# Shaping a minibinder for a DUF952 protein

The target is a bacterial DUF952 domain-containing protein.

Target sequence: MILHITTHKEWEKAQAEGAYMAPSLKKEGFIHCSTSEQAIDTANHIFKGQHGLAILCIDETRLTSKLIYEKPISVGQHKPSNDKLFPHIYGAINLAAVIKVVDFPANEEGFFVLPQEIIL

Starting binder sequence: QAYLDLVDEVSARQLEYAVDAFLYMNGYNVEGETEDEDDRRIVSAASRLFDAIEGGRSRDTIKRRFADLADVLRSVDEDLYEDFIDFVEDQRQ

This is the structural model for those sequences.
């Protein structure tokens, strides 16, 4: 299972359109994903203080687009700081591959922890 | 123009975080090299905004730099600009 951090608005748009197409897809040709171990570090460096976030929980075996584990690239103000590989989906995410959608609120300090719905 | 009132309604730090998150979600590399002219214009405008915020410049300077970034985004892609404004507005809370 891999995770994708997005907004509820983007998820609602995907349900109306019949597939999820992250904004990065047009420019980079792939959708940024993470393992559960990677997602919180990403959230706290990139999405600190942001509202309206959701996590898409993705079953890799149901994907119709190609999944590649590769080195992250610099995006926004972030540079990769480790050698871990990140899952990238080269194309839209078919809705059947999204097995769970979890609300992802920041705490009062604007930081994130992994939601219990994902752990269990 | 209406979005400039938004700049008065959020902290400079929150504005920086929102802009940085938006650029990440749309695949823009603010600190990397790029060969694309439109990418360079967006990255340059964002960097000037970030420098003004981090340097503690006046609210009027920050508003001007935010407007410059919005104008560049609009010149590149009208839909990208609309998504930018909507995203930043959603973060007022």
């Amino acid at each position: 299972m891999i995770l994708h951090i997005t907004t509820h608005k983007e998820w609602e748009k995907a349900q109306a359109e019949g597939a999820y197409m992250a904004p990065s897809l047009k420019k980079e040709g792939f959708i940024h994903c993470s393992t559960s171990e990677q997602a919180i570090d990403t959230a706290n460096h990139i999405f600190k203080g942001q509202h309206g976030l959701a996590i898409l929980c993705i079953d890799e075996t149901r994907l119709t687009s190609k999944l590649i584990y590769e080195k992250p690239i610099s995006v926004g103000q972030h540079k990769p700081s480790n050698d871990k590989l990140f899952p990238h989906i080269y194309g839209a995410i078919n809705l059947a591959a999204v097995i769970k959608v979890v609300d992802f609120p920041a705490n009062e300090e604007g930081f994130f922890v992994l939601p219990q719905e994902i752990i269990l | 123009q209406a979005y400039l009132d938004l700049v008065d309604e959020v902290s400079a730090r929150q504005l920086e975080y929102a802009v940085d998150a938006f650029l990440y979600m749309n695949g823009y590399n603010v600190e990397g090299e790029t060969e694309d002219e439109d990418d360079r214009r967006i990255v340059s405008a964002a960097s000037r905004l970030f420098d003004a915020i981090e340097g503690g410049r006046s609210r009027d300077t920050i508003k001007r730099r935010f407007a410059d970034l919005a104008d560049v985004l609009r010149s590149v892609d009208e839909d990208l600009y609309e998504d930018f404004i909507d995203f930043v507005e959603d973060q007022r809370q």

All structures and outcomes here are computed rather than measured, with each change judged by how a structure prediction model rates the interface.

## The surface around target F47, K48 and Q50

The first variant makes the change F87→T in helix 5 of the binder, and it is predicted to bind more weakly. F87 only grazes target T7 and Q50, yet with threonine the binder can no longer be placed with confidence. The aromatic ring may support this helix in a way that a small, β-branched side chain cannot. The starting design remains the template, the best design so far and the basis of the next variant.

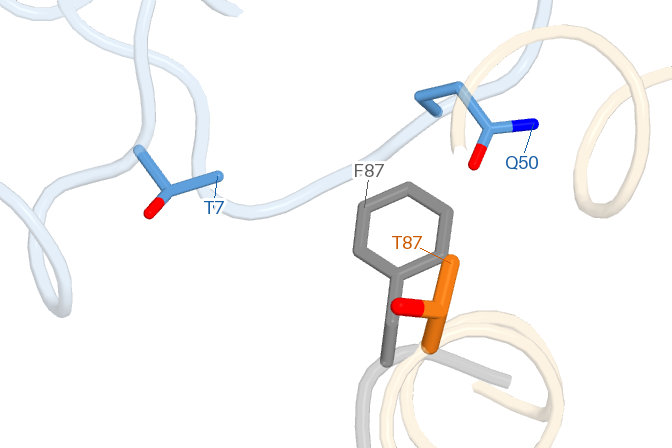
F87→T beside target T7 and Q50, with the old side chain in gray, the new one in orange and target residues in blue. Throughout, dashed lines are the polar contacts of just the one model drawn; the description keeps to bonds found in a majority of the models.

With Y17→D in helix 2, predicted affinity rises. The tyrosine rests against target K48, whereas the aspartate just brushes K48 and Q50, and binder E31 gains a contact with target K79. A negative charge plausibly suits the nearby lysine, although no salt bridge appears in this model. D17 enters the template.

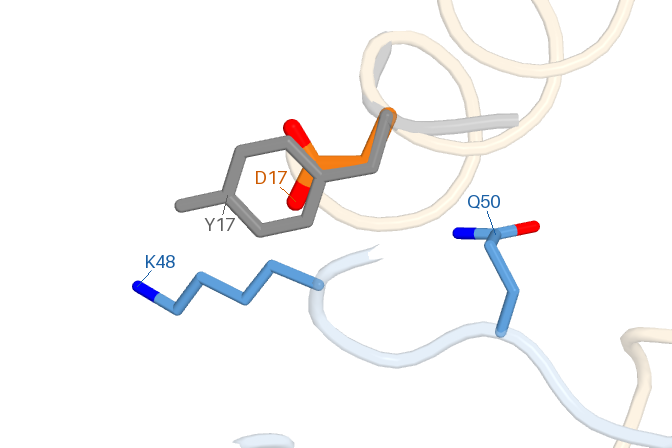
Y17→D near target K48 and Q50.

Back in helix 5, F87→Y is expected to enhance affinity. Tyrosine keeps the ring and adds a hydroxyl, turning a glancing contact with target Q50 into a hydrogen bond. That apparently outweighs the loss of contacts from binder E16 and D20 to target Q77. Together with the threonine result, it suggests that this site prefers a long aromatic side chain with a polar tip. Y87 is kept.

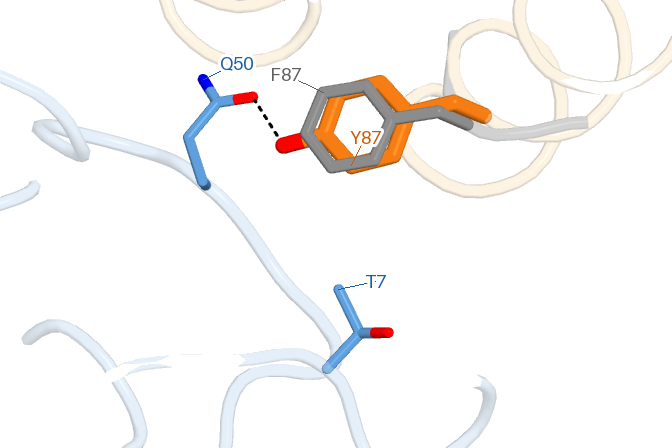
F87→Y with target T7 and Q50.

The next variant combines R13→Y, Q14→R and A21→I in helix 2 with Q91→E in helix 5, and is expected to be a much weaker binder. In the template, A21 nestles against target F47 and Q50, and Q91 lies along target Q50 and H51. R13 sits near the like charge of target K48, and Q14 has no consistent partner. The variant yields no reliable pose to compare. Crowding by isoleucine is one possible cause, but the changes cannot be separated, and all are dropped.

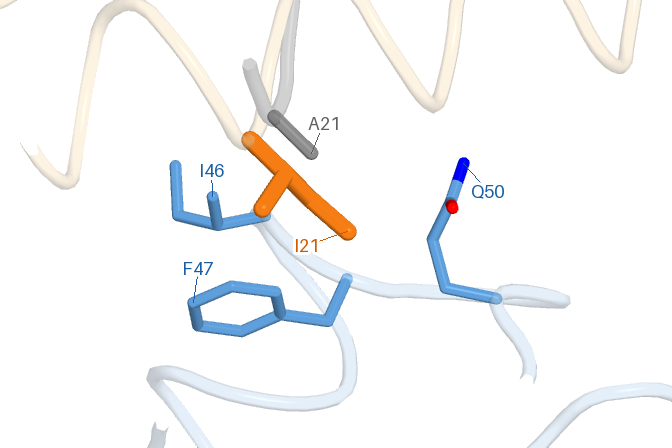
A21→I with target I46, F47 and Q50.

When A21→D is made alone, predicted affinity falls sharply. The binder adopts a different pose, in which D21 leans on target I46 instead of F47 and Q50. Burying a carboxylate against a phenyl ring strips away its water without supplying a partner, so this position probably needs to be small and nonpolar. The template keeps A21.

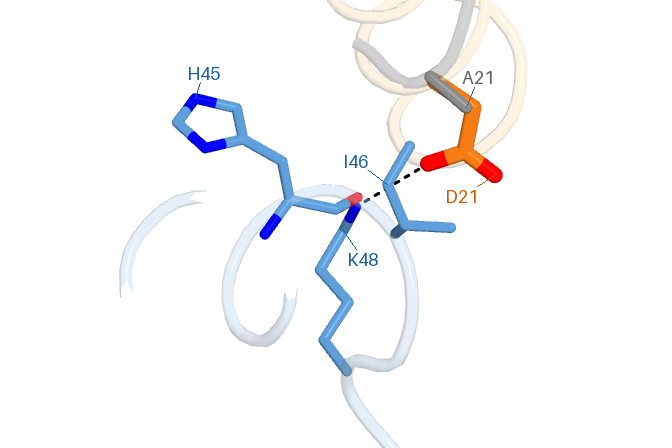
A21→D near target H45, I46 and K48, with the old binder laid onto the new pose.

A variant carrying M25→I in helix 2, Q91→E and the C-terminal Q93→M is far inferior by the score. The contacts do little to explain this. Like methionine, I25 touches target F47 and shares a backbone hydrogen bond with target S24, and it also reaches target P23. E91 retains the glutamine's contacts and adds a hydrogen bond to target H51, which residue 93 still only skims. Binder D17 even forms a salt bridge with target K48. Added contacts do not guarantee a better prediction, and the template stands.

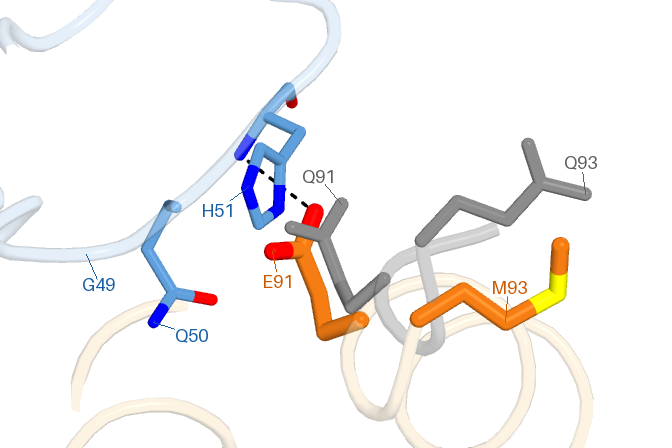
Q91→E and Q93→M beside target G49, Q50 and H51.

Together, D17→E and Y24→W in helix 2 and D90→A in helix 5 leave predicted affinity about the same. E17 preserves the negative charge near target K48. W24 covers target I46 and F47 as tyrosine does, and extends to target H32. A90 gives up the salt bridge with target K9, but binder D86 takes it over. Each role seems to stay filled, though gains and losses could also cancel. None of these changes is adopted.

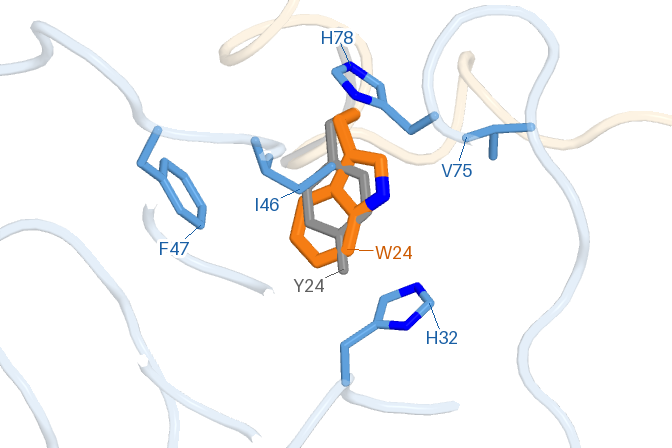
Y24→W among target H32, I46, F47, V75 and H78.

The helix 2 changes R13→Y, D17→H and A21→S are expected to reduce affinity. Y13 removes a positive charge near target K48 but finds no partner. The pose shifts: H17 hydrogen bonds to the backbone of target I46, and S21 meets I46 in place of F47 and Q50. As with aspartate, a polar residue at 21 accompanies a displaced binder, although losing the acid at 17 may also matter. The template is unchanged.

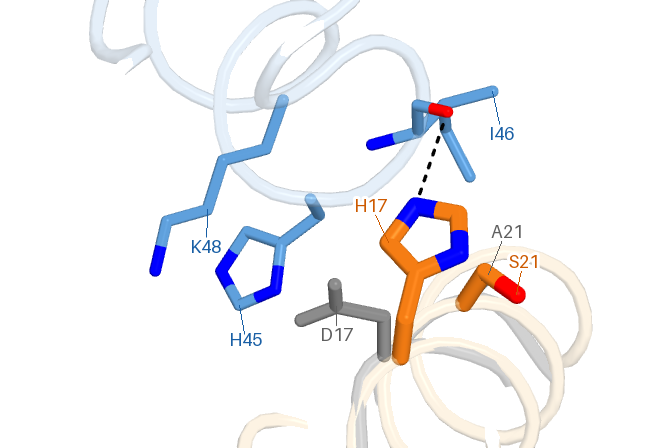
A21→S and D17→H near target H45, I46 and K48, with the old binder superimposed on the new pose.

## The loop after helix 2 and its surroundings

The variant with N26→Y at the end of helix 2, E31→Y in the following loop and A67→R in helix 4 is predicted to bind more tightly. N26 makes only faint contacts, whereas Y26 settles against target P23, a common pairing of aromatic and proline rings. E31 has no stable contact in the current template, but Y31 spreads across target Q77, H78 and K79. Binder D20 also regains target Q77, and binder Y24 reaches target V75. Since R67 does not engage the target, the tyrosines are the likelier contributors, though neither is tested alone. All three changes carry forward.

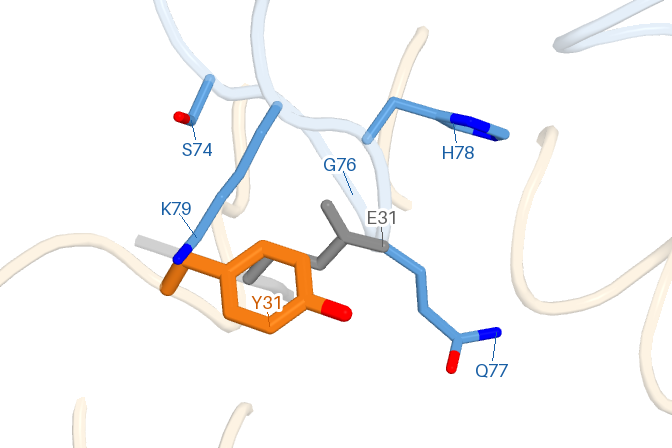
E31→Y with target S74, G76, Q77, H78 and K79.

S47→Q, in helix 3, makes no appreciable difference to predicted binding. Neither side chain holds a contact with the target, so exchanging one neutral polar group for another presumably goes unnoticed at the interface. The template retains serine.

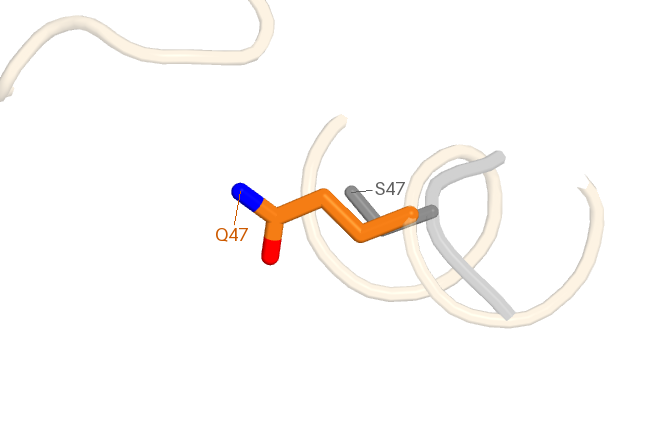
S47→Q, with no target residue close enough to be drawn.

M25→Y is expected to reduce affinity greatly. The tyrosine preserves the contact with target F47 and the backbone bond to target S24, and it reaches target T6 and T7, hydrogen bonding to their backbone. These contacts alone do not account for the drop. Flexible, unbranched methionine may fit the space better than a rigid ring, a reading also consistent with the earlier variant containing branched I25. M25 stays.

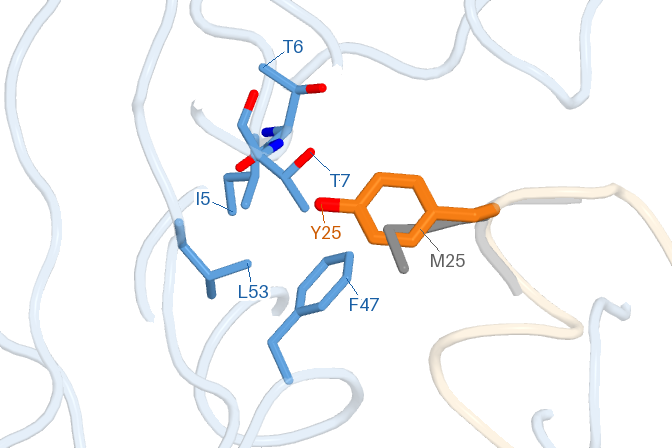
M25→Y with target I5, T6, T7, F47 and L53.

Combining R13→K in helix 2, N29→P in the loop, V43→A in helix 3 and V88→N in helix 5 gives a variant that is superior by the score. N29 lies against target S74 and V75 and hydrogen bonds to the S74 backbone, while proline merely skirts that stretch. Elsewhere, binder D17 gains a salt bridge with target K48, and the backbone of binder G27 bonds to target K27. K13 sits near the like charge of target K48, and positions 43 and 88 stay off the interface. Proline may stiffen the loop in a useful shape, but its share is unknown. This variant becomes the template.

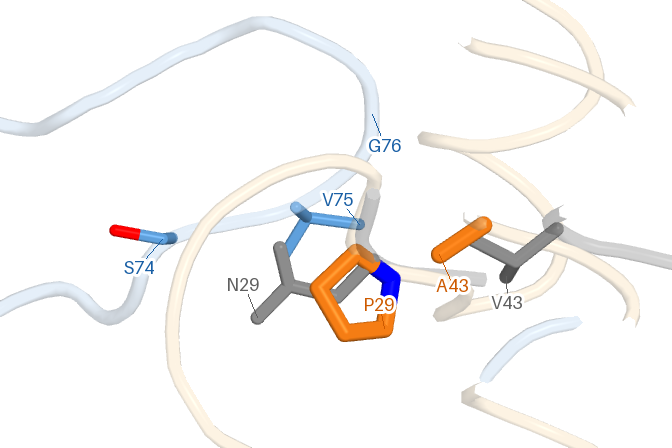
N29→P and V43→A, shown with target S74, V75 and G76.

With D17→P and Y24→S in helix 2 and V30→N in the loop, the binder is predicted to bind far more weakly. P17 loses the salt bridge to target K48 and may distort the helix. Serine cannot cover the patch of target H32, I46, F47 and V75 on which Y24 rests. N30 lacks valine's backbone hydrogen bond with target G76 and its packing against G76 and Q77. Binder A21 also slips off target F47. Any of these losses could matter, and the variant is set aside.

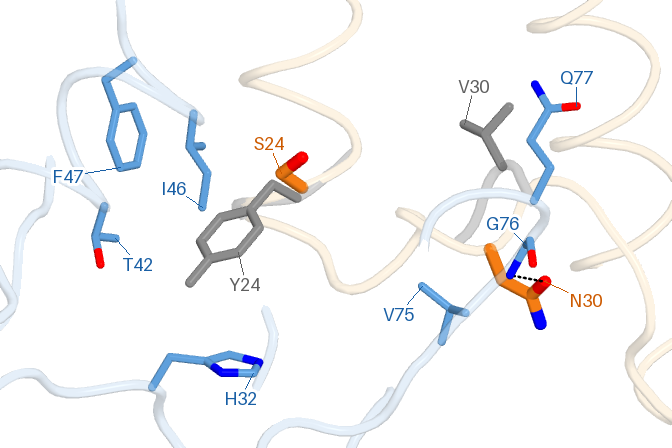
Y24→S and V30→N with target H32, T42, I46, F47, V75, G76 and Q77.

## The flanks at target Q77, H51 and P23

Predicted affinity falls steeply with E16→Y in helix 2, F50→L and E54→D in helix 3, and Q91→G in helix 5. Y16 still hydrogen bonds to target Q77, L50 still lies against it, and D54 loses only a marginal contact. Binder Y31, however, loses its hydrogen bond to Q77, and binder Y24 leaves target H32. G91 gives up glutamine's packing against target Q50 and H51 and its hydrogen bonding with H51. Glycine also tends to loosen helices, making it a plausible but unproven cause. The template stays as it is.

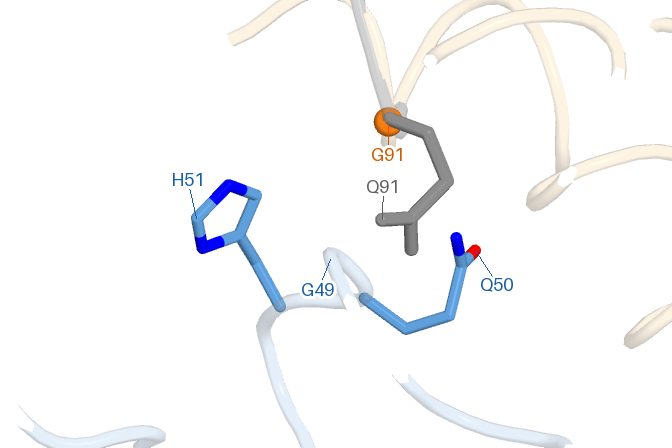
Q91→G beside target G49, Q50 and H51.

Y26→K, the loop change Y28→W and Q91→S together are expected to make a far weaker binder. In the template, Y26 covers target P23, Y28 lies against target K27 and pairs backbones with target G76, and Q91 holds target Q50 and H51. The variant's placement is too uncertain to show which of these interactions fails, and nothing is carried forward.

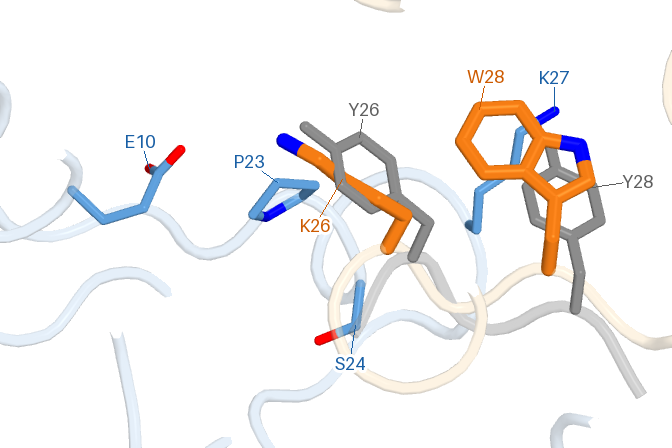
Y26→K and Y28→W with target E10, P23, S24 and K27.

A variant with E16→D, A18→G and Y26→K in helix 2 and F50→Y in helix 3 is predicted to bind much more weakly. The losses cluster at target Q77: the shorter D16 no longer hydrogen bonds to it, Y50 no longer rests on it, and binder D20 lets go too. K26 still meets target P23, but neighboring G27 loses its bond to target K27. G18 stays at the fringe of target Q50, as alanine does, and may destabilize the helix. No single cause is isolated, and the template is retained.

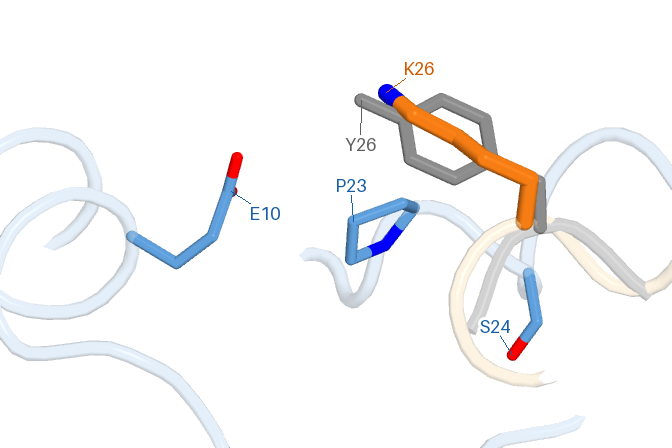
Y26→K near target E10, P23 and S24.

## The whole interface

The best design carries R13→K, Y17→D, N26→Y, N29→P, E31→Y, V43→A, A67→R, F87→Y and V88→N. It has a confidently modelled interface and is predicted to bind far more tightly than the starting binder.

Final binder sequence: QAYLDLVDEVSAKQLEDAVDAFLYMYGYPVYGETEDEDDRRIASAASRLFDAIEGGRSRDTIKRRFRDLADVLRSVDEDLYEDFIDYNEDQRQ

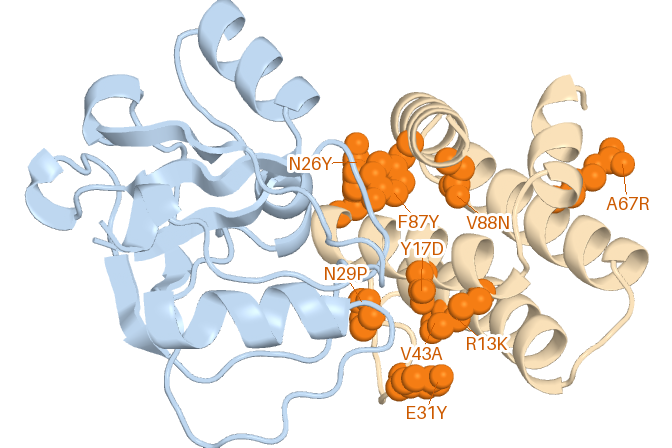
The final complex, with the target in pale blue, the binder in pale orange and side chains that differ from the start as orange spheres.

The predictions favor a binder whose helix 2 fits closely around target F47, with a small nonpolar alanine at 21, an aromatic ring at 24 and a flexible methionine at 25. Beside this core, single changes support an acidic residue at 17, facing target K48, and a tyrosine at 87 that hydrogen bonds to target Q50.

Evidence for the flanks comes from combined changes and is less certain. It favors binder Y26 against target P23, a loop containing P29 in which Y28 and V30 pair with the backbone of target G76, and binder E16, D20, Y31 and F50 gathered around target Q77. Binder Q91 appears worth keeping at target Q50 and H51, since every variant that replaces it is predicted to bind much more weakly.

The clearest things to avoid are aspartate at binder position 21, tyrosine at 25 and threonine at 87. More tentatively, the predictions also disfavor a small side chain at 24, lysine at 26, and new glycines or prolines within the helices that meet the target.